A phenylalanine on a loop, just past a strand, marked the binding site on the target, an AMMECR1 domain-containing protein from an Atribacteria bacterium. An 82-residue minibinder was mutated against this site. All structures and outcomes were computed, and none was measured.

Target sequence, possibly a single domain of the protein: MKAKEESAYVRLARETVENYIKHGKIITPPLGLPEEMTNQKAGAFVSIKKFGNLRGCIGTFMPTQENIAQEIIKNAISAAVDDPRFSPVTVSELGDLIIFSSLF

Starting binder: DNELYELVKRAAEKAFDKVKKIEVLAEKDGWLFIYAEVELDGKDIELDFALKGLKLSVSELKNNDDKIVERVFKAFAEVYKQ

Folding the sequences together gives this model.
């Protein structure tokens, strides 16, 4: 059970980064997410790596969005383009990224 | 920001066995940048933090270890809630 929810976190974060970088689109939570992701609040982080090196990591240690899915969506975009330590992720990098996400 | 520095200190003390050093590196564009040296299970760990409001960026410098990053975020959540 818990492993599927962690996998759903990573899948949502990856989909978010890809849509934002490719199309400038902020997705809404897709259908079929575990119910908790749309009816509970939590802090979340998204970590992006490229070839074993950190490429971006942003989290919120308190919930700031309506639900977990929206928290992950917001933080995935921030990790990709708003981490003050890194330049924004580019389209050409997407195939090389390893994305992780977890809750608090 | 003294409040954010104290959050880093409290979170590090919660997450790790020892806190050897916490150093404010810079403050820029509302972000506070902090370097820390800590110890967990006999291993030395170097961390970079960037904080702005409730946003936290954490790097584990030697290994980019997501488990260490996750540990730090959990500690922040716990100490912030008190």

That phenylalanine, target Phe61, was initially surrounded by binder Leu7, Leu54, Leu56, Phe76, Ala77 and Tyr80. The binder's fourth strand paired with the target backbone at Gly59, while its second helix lay across target Phe45, Phe100 and Phe104. Each round began from the best design so far.

In round 1, F33Y+A50D ranked lower than the starting design. Tyr33, on the binder's second strand, rested against target Pro84 as Phe33 had. On the third strand, Ala50 had only grazed that proline, whereas Asp50 formed a salt bridge with target Arg85 but also approached target Asp83. Repulsion between the acids may have outweighed the bridge, although neither mutation was tested alone.

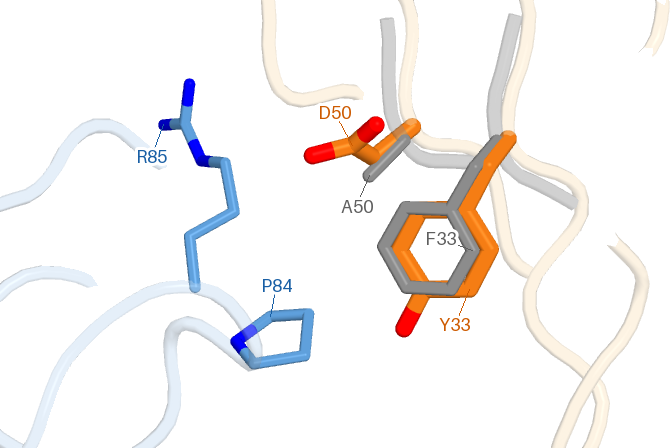
F33Y+A50D is shown with old side chains in gray, new ones in orange, and target Pro84 and Arg85 in blue. Dashes in these pictures mark polar contacts in a single prediction; a bond that most other predictions lack is treated as absent in the text.

Round 2, A50V+K81V, left the ranking about level. Binder Val50 reached target Pro84 and Arg85, while shortening Lys81 on the second helix gave up most of its contact with target Met62. The changes could have cancelled, or both could have mattered little.

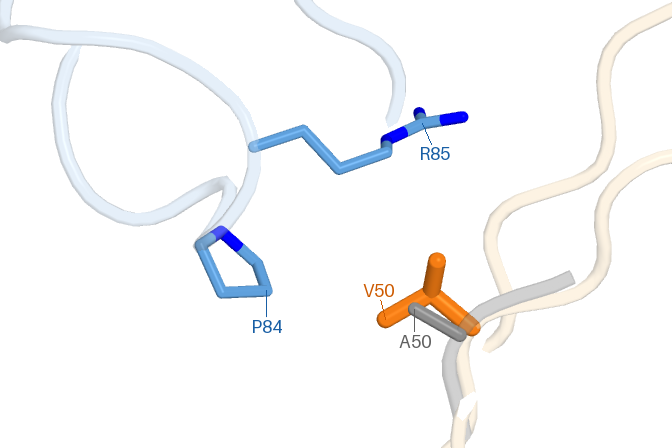
A50V is shown beside target Pro84 and Arg85.

A50V alone, in round 3, also scored level with the start. Valine again packed against target Pro84 and Arg85, suggesting that neither this added contact nor the earlier loss of binder Lys81 counted for much.

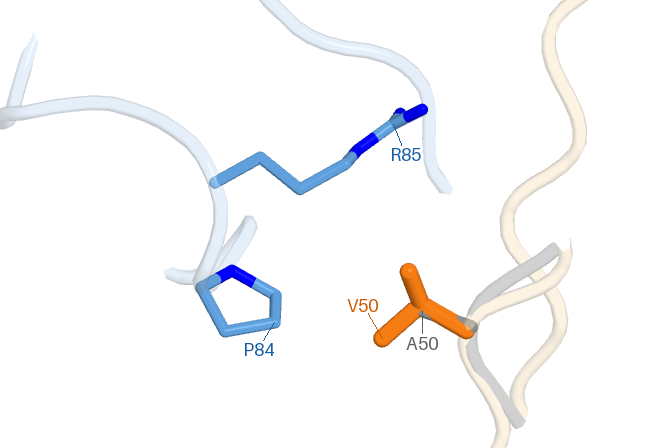
The single mutation A50V appears with target Pro84 and Arg85.

Round 4 introduced K55Q on the fourth strand, with no appreciable change in rank. Lysine had skimmed target Gly59, Thr60 and Ser78. Glutamine brushed a wider patch, including target Ile58, but neither flexible polar side chain settled against it.

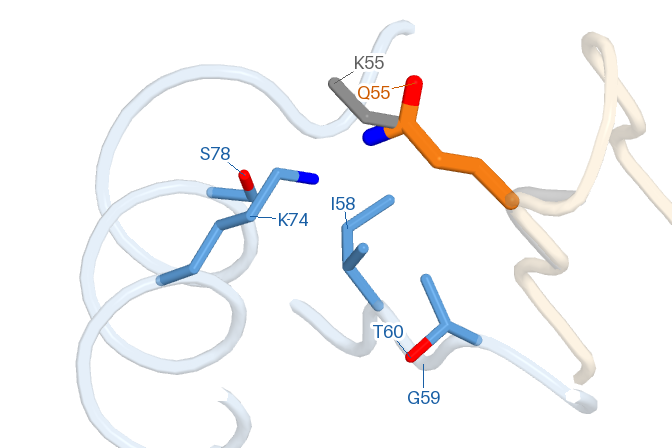
K55Q is drawn with target Ile58, Gly59, Thr60, Lys74 and Ser78.

With D65S+F76Q in round 5, the modelled interface deteriorated sharply, and the binder could not be placed reliably. Binder Asp65, in a loop, had scarcely met target Lys49, whereas Phe76 on the second helix had packed against target Phe61. Losing that aromatic contact was the likelier cause, though the pair did not isolate it.

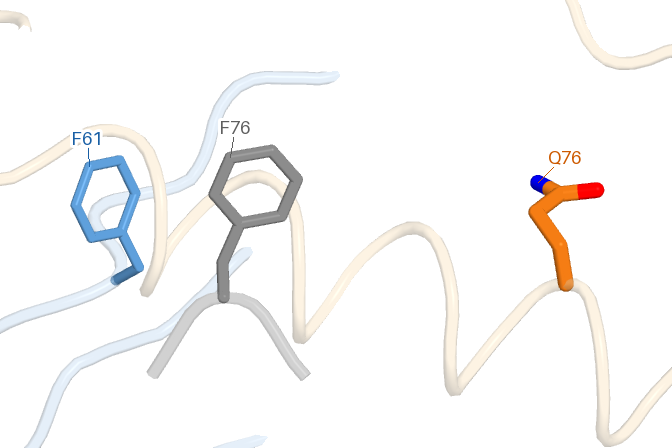
F76Q is laid onto the earlier design's pose, beside target Phe61.

F49E, in round 6, scored far below the starting design and likewise left the pose uncertain. Binder Phe49, on the third strand, had no persistent target contact, so the interface did not explain the loss. A charge there may have disrupted the binder's own hydrophobic core.

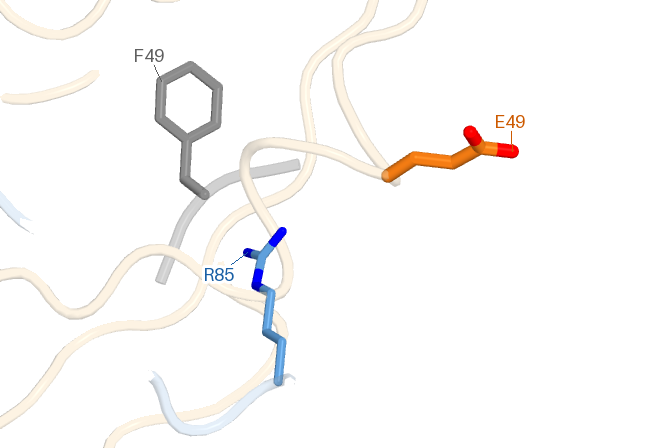
F49E is superimposed on the earlier design's pose, with target Arg85.

Round 7 combined F76D+A77I and was predicted to destabilize the complex greatly. Both original helix residues had touched target Phe61, and no dependable pose emerged for their replacements. An acid beside that ring, crowding by the branched isoleucine, or both could have been responsible.

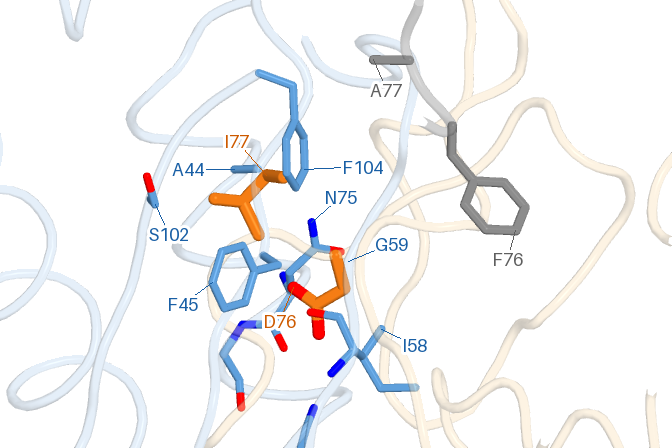
F76D+A77I is laid onto the earlier pose, among target residues including Phe45, Ile58, Gly59 and Phe104.

In round 8, L56K+S57T ranked lower. Binder Leu56 had made a backbone hydrogen bond with target Gly59 and packed against Phe61, while binder Ser57 had bonded to target Cys57 and Asp83. The binder shifted to a different pose in which neither replacement held a contact, suggesting that this stretch of strand helped to position it.

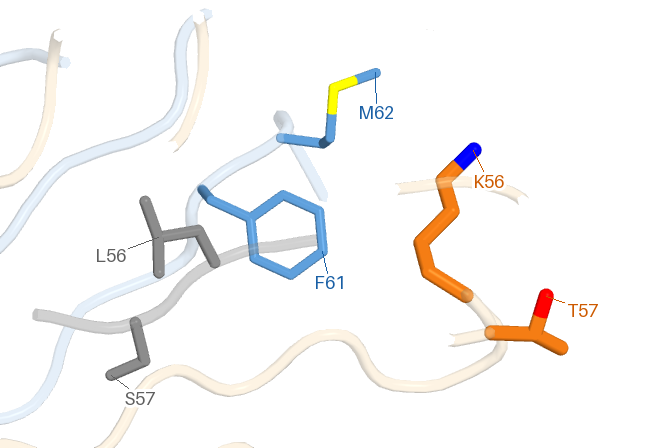
L56K+S57T is shown with target Phe61 and Met62, the old binder laid onto the new pose.

The L56P+Y80F variant of round 9 was expected to be a weaker binder. Pro56 kept the backbone bond to target Gly59 and contact with Phe61, although proline generally suits strands poorly. On the second helix, Phe80 retained target Met62 but lost Phe61, and binder Lys81 parted from Met62. Either mutation could have caused the decline.

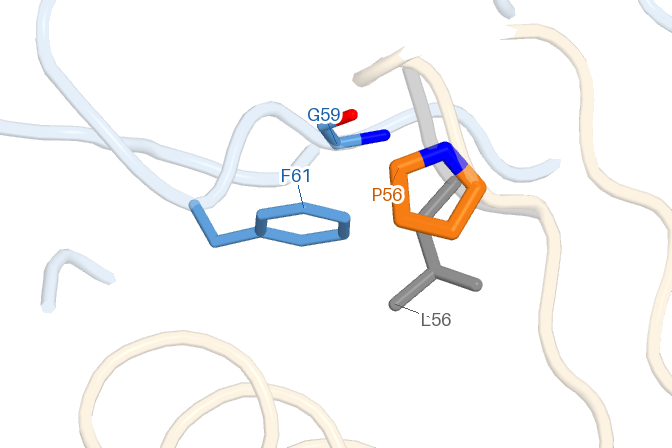
L56P appears beside target Gly59 and Phe61.

Round 10 tested L7F on the first helix, and the modelled interface improved greatly. Like leucine, Phe7 touched target Phe61, but binder Leu51 and Phe73 now joined it there, and binder Leu54 reached target Thr64. The larger ring probably completed a hydrophobic pocket around Phe61, outweighing the loss of hydrogen bonds to target Arg85 and Ser102. L7F was carried forward.

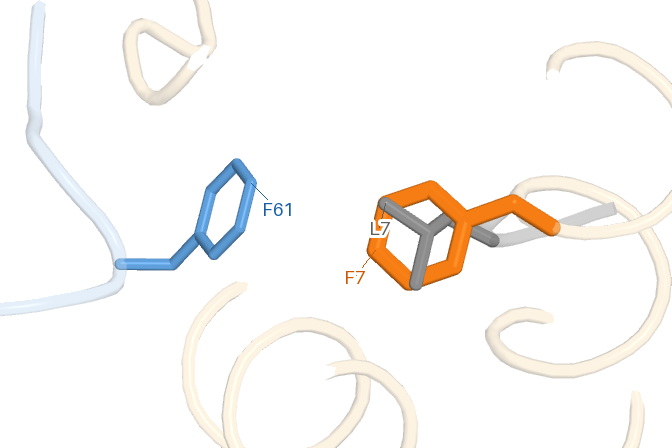
L7F is shown with target Phe61.

K55T+A77S, in round 11, scored above the L7F design, and both mutations were kept. Where binder Lys55 had only skimmed the surface, Thr55, a branched residue suited to strands, packed against target Ile58. Ser77 preserved alanine's contacts with target Phe61 and Phe104 and added a hydrogen bond to the Phe61 backbone. The backbone of binder Val58 also bonded to target Cys57 and Arg85, and binder Ser59 regained Arg85, consistent with a better seated strand. This round could not apportion the credit.

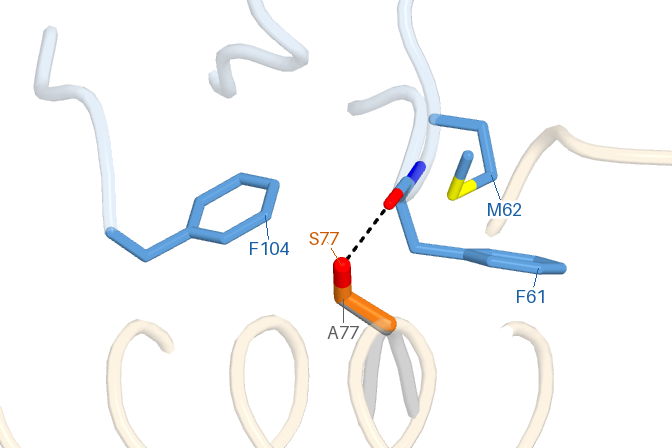
A77S is drawn with target Phe61, Met62 and Phe104.

In round 12, F76V ranked far lower than the best design so far. Valine still touched target Phe61, but the backbone bond between binder Val58 and target Cys57 disappeared, as did packing of binder Glu70 against target Phe104 and of binder Phe73 against target Thr60. Hydrophobicity alone seemed insufficient without the ring's size and shape.

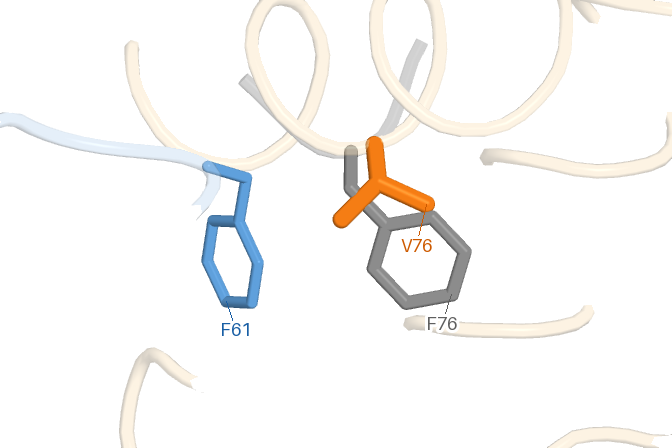
F76V appears next to target Phe61.

The modelled interface deteriorated with V58W+D66F in round 13. Binder Trp58 kept the backbone pairing with target Cys57 but lost the bond to Arg85. On the second helix, Phe66 stayed against target Phe100 while giving up aspartate's hydrogen bond to Ser47 and salt bridge with Lys49. The costs of the two mutations were not separated.

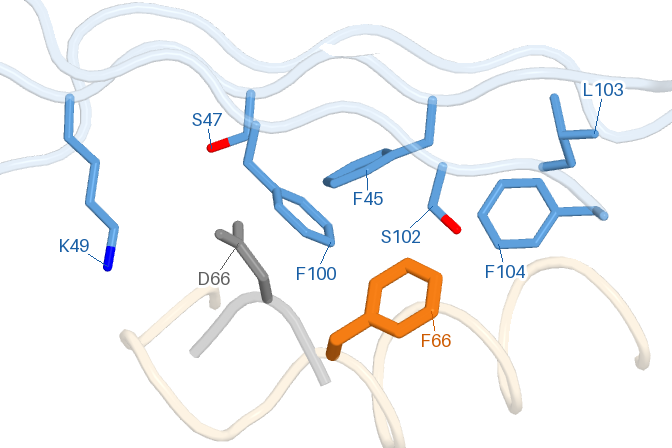
D66F is shown among target residues including Phe45, Ser47, Lys49 and Phe100.

Round 14, N64Q+K81R, made little difference to predicted stability. In a binder loop, Gln64 lost asparagine's hydrogen bond to target Gly52, but kept its backbone bond to Lys49 and added packing there. Binder Arg81, another long cation, lay against target Met62 as lysine had.

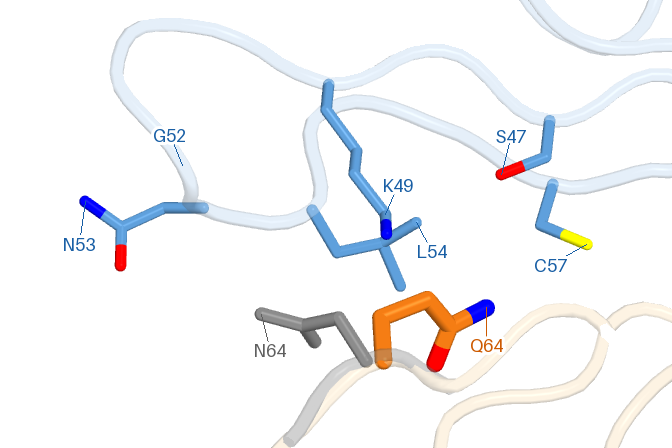
N64Q is drawn with target residues including Lys49, Gly52 and Leu54.

D66Y scored about level with the best design so far in round 15. Tyrosine replaced the polar bonds to target Ser47 and Lys49 with packing against both, and retained Phe100. The salt bridge therefore appeared replaceable, hinting that the loss in round 13 came from Trp58 or from phenylalanine's lack of a hydroxyl.

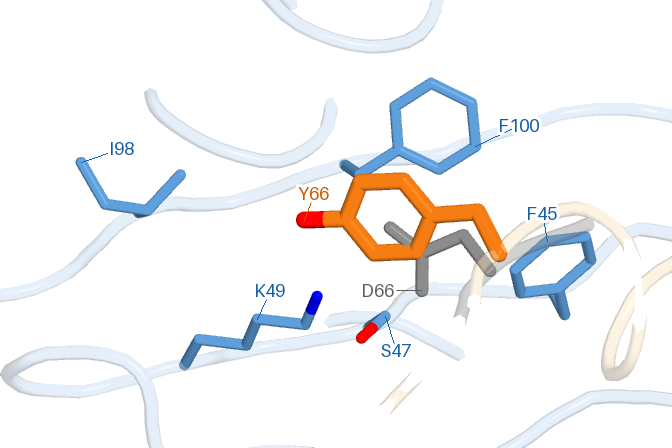
D66Y appears with target Phe45, Ser47, Lys49, Ile98 and Phe100.

In round 16, F73Q was predicted to destabilize the complex severely. From the second helix, Phe73 had spanned target Phe45, Gly59, Thr60, Phe61 and Phe104, whereas glutamine reached only Phe45 and Phe104. The strand bond to target Cys57 was also lost. A broad ring probably suited the flat surface left by a glycine amid aromatic residues.

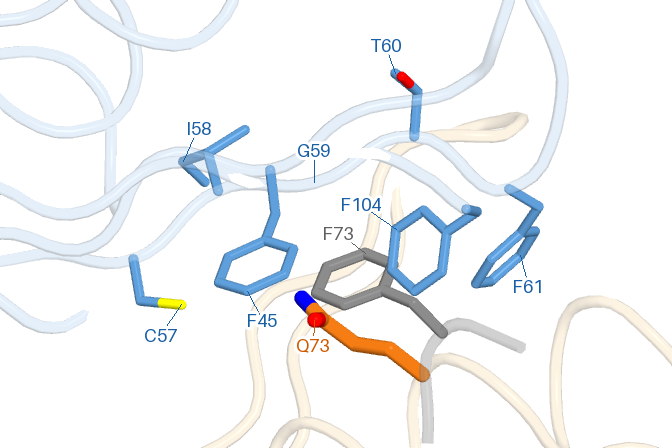
F73Q is shown with target residues including Phe45, Gly59, Thr60, Phe61 and Phe104.

Round 17 examined N64Q alone, and the ranking hardly moved. Glutamine again exchanged the bond to target Gly52 for packing against Lys49, apparently an even trade that did not depend on binder Arg81.

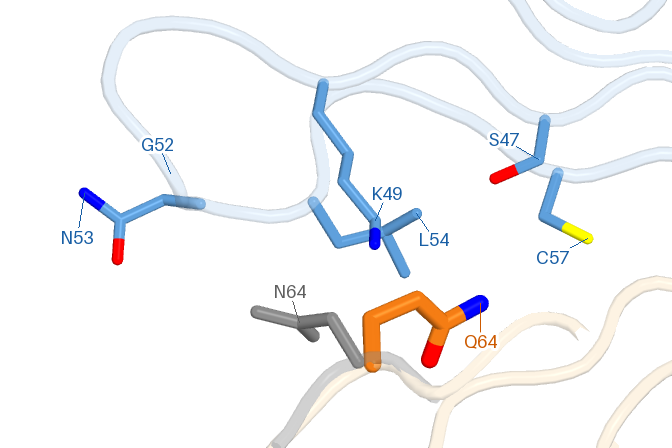
The single mutation N64Q appears near target Lys49, Gly52, Asn53 and Leu54.

D44P+K74R, in round 18, was expected to bind about as well as the best design so far. Binder position 44, on the third strand, made no lasting target contact with either residue. On the second helix, Arg74 merely grazed target Phe104, as lysine had.

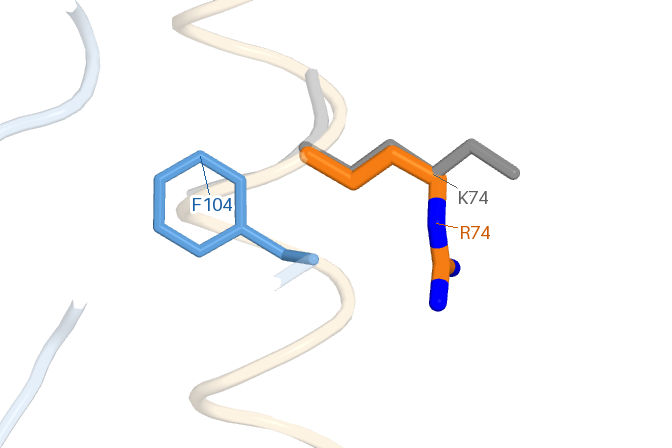
K74R is drawn beside target Phe104.

Round 19 applied the reversion T55K, which ranked far lower. Packing against target Ile58 vanished, along with the backbone bonds from binder Val58 to target Cys57 and Arg85. Because Ser77 remained, this isolated a contribution from Thr55, plausibly in holding the strand against the target. Any independent benefit of Ser77 stayed unproven.

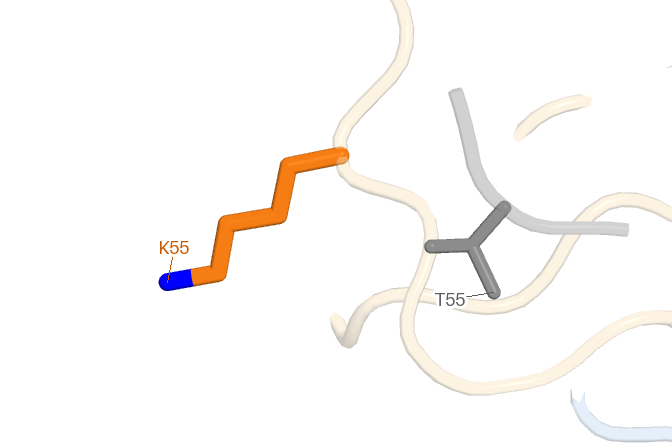
T55K is shown with the old binder laid onto the new pose and no target residue near enough to draw.

The best design overall was L7F+K55T+A77S, which scored far above the start and had a confidently predicted interface.

Final binder: DNELYEFVKRAAEKAFDKVKKIEVLAEKDGWLFIYAEVELDGKDIELDFALKGLTLSVSELKNNDDKIVERVFKAFSEVYKQ

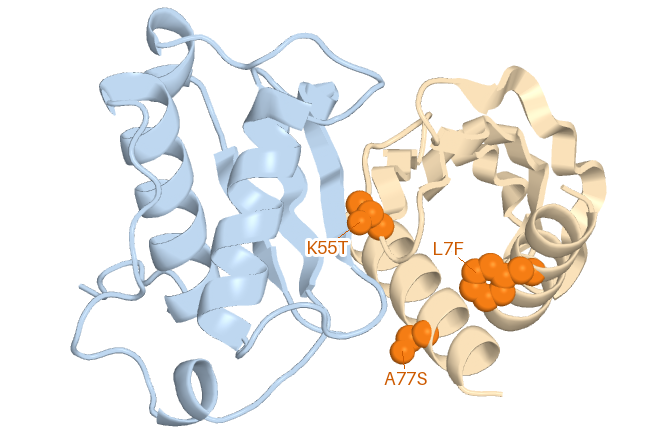
The whole final complex is shown with the target in pale blue, the binder in pale orange and the mutated side chains as orange spheres.

The predictions favored a binder that enclosed target Phe61 and covered the neighboring aromatic surface, using phenylalanines at binder positions 7, 73 and 76, supported by Leu51, Leu54, Tyr80 and a small residue at 77. They also favored a strand paired with target Gly59 and Cys57, carrying threonine at 55 against target Ile58, leucine at 56, and serines at 57 and 59 within hydrogen-bonding reach of target Asp83 or Arg85. Binder positions 44, 50, 64, 66, 74 and 81 tolerated certain substitutions without gain.

The clearest changes to avoid were a smaller or polar side chain in place of the rings at binder positions 73 and 76, lysine at 55, and an acid in place of Phe49. Aspartate at 50, lysine or proline at 56, tryptophan at 58 and isoleucine at 77 also looked unfavorable in the models, although each was tested only alongside another mutation.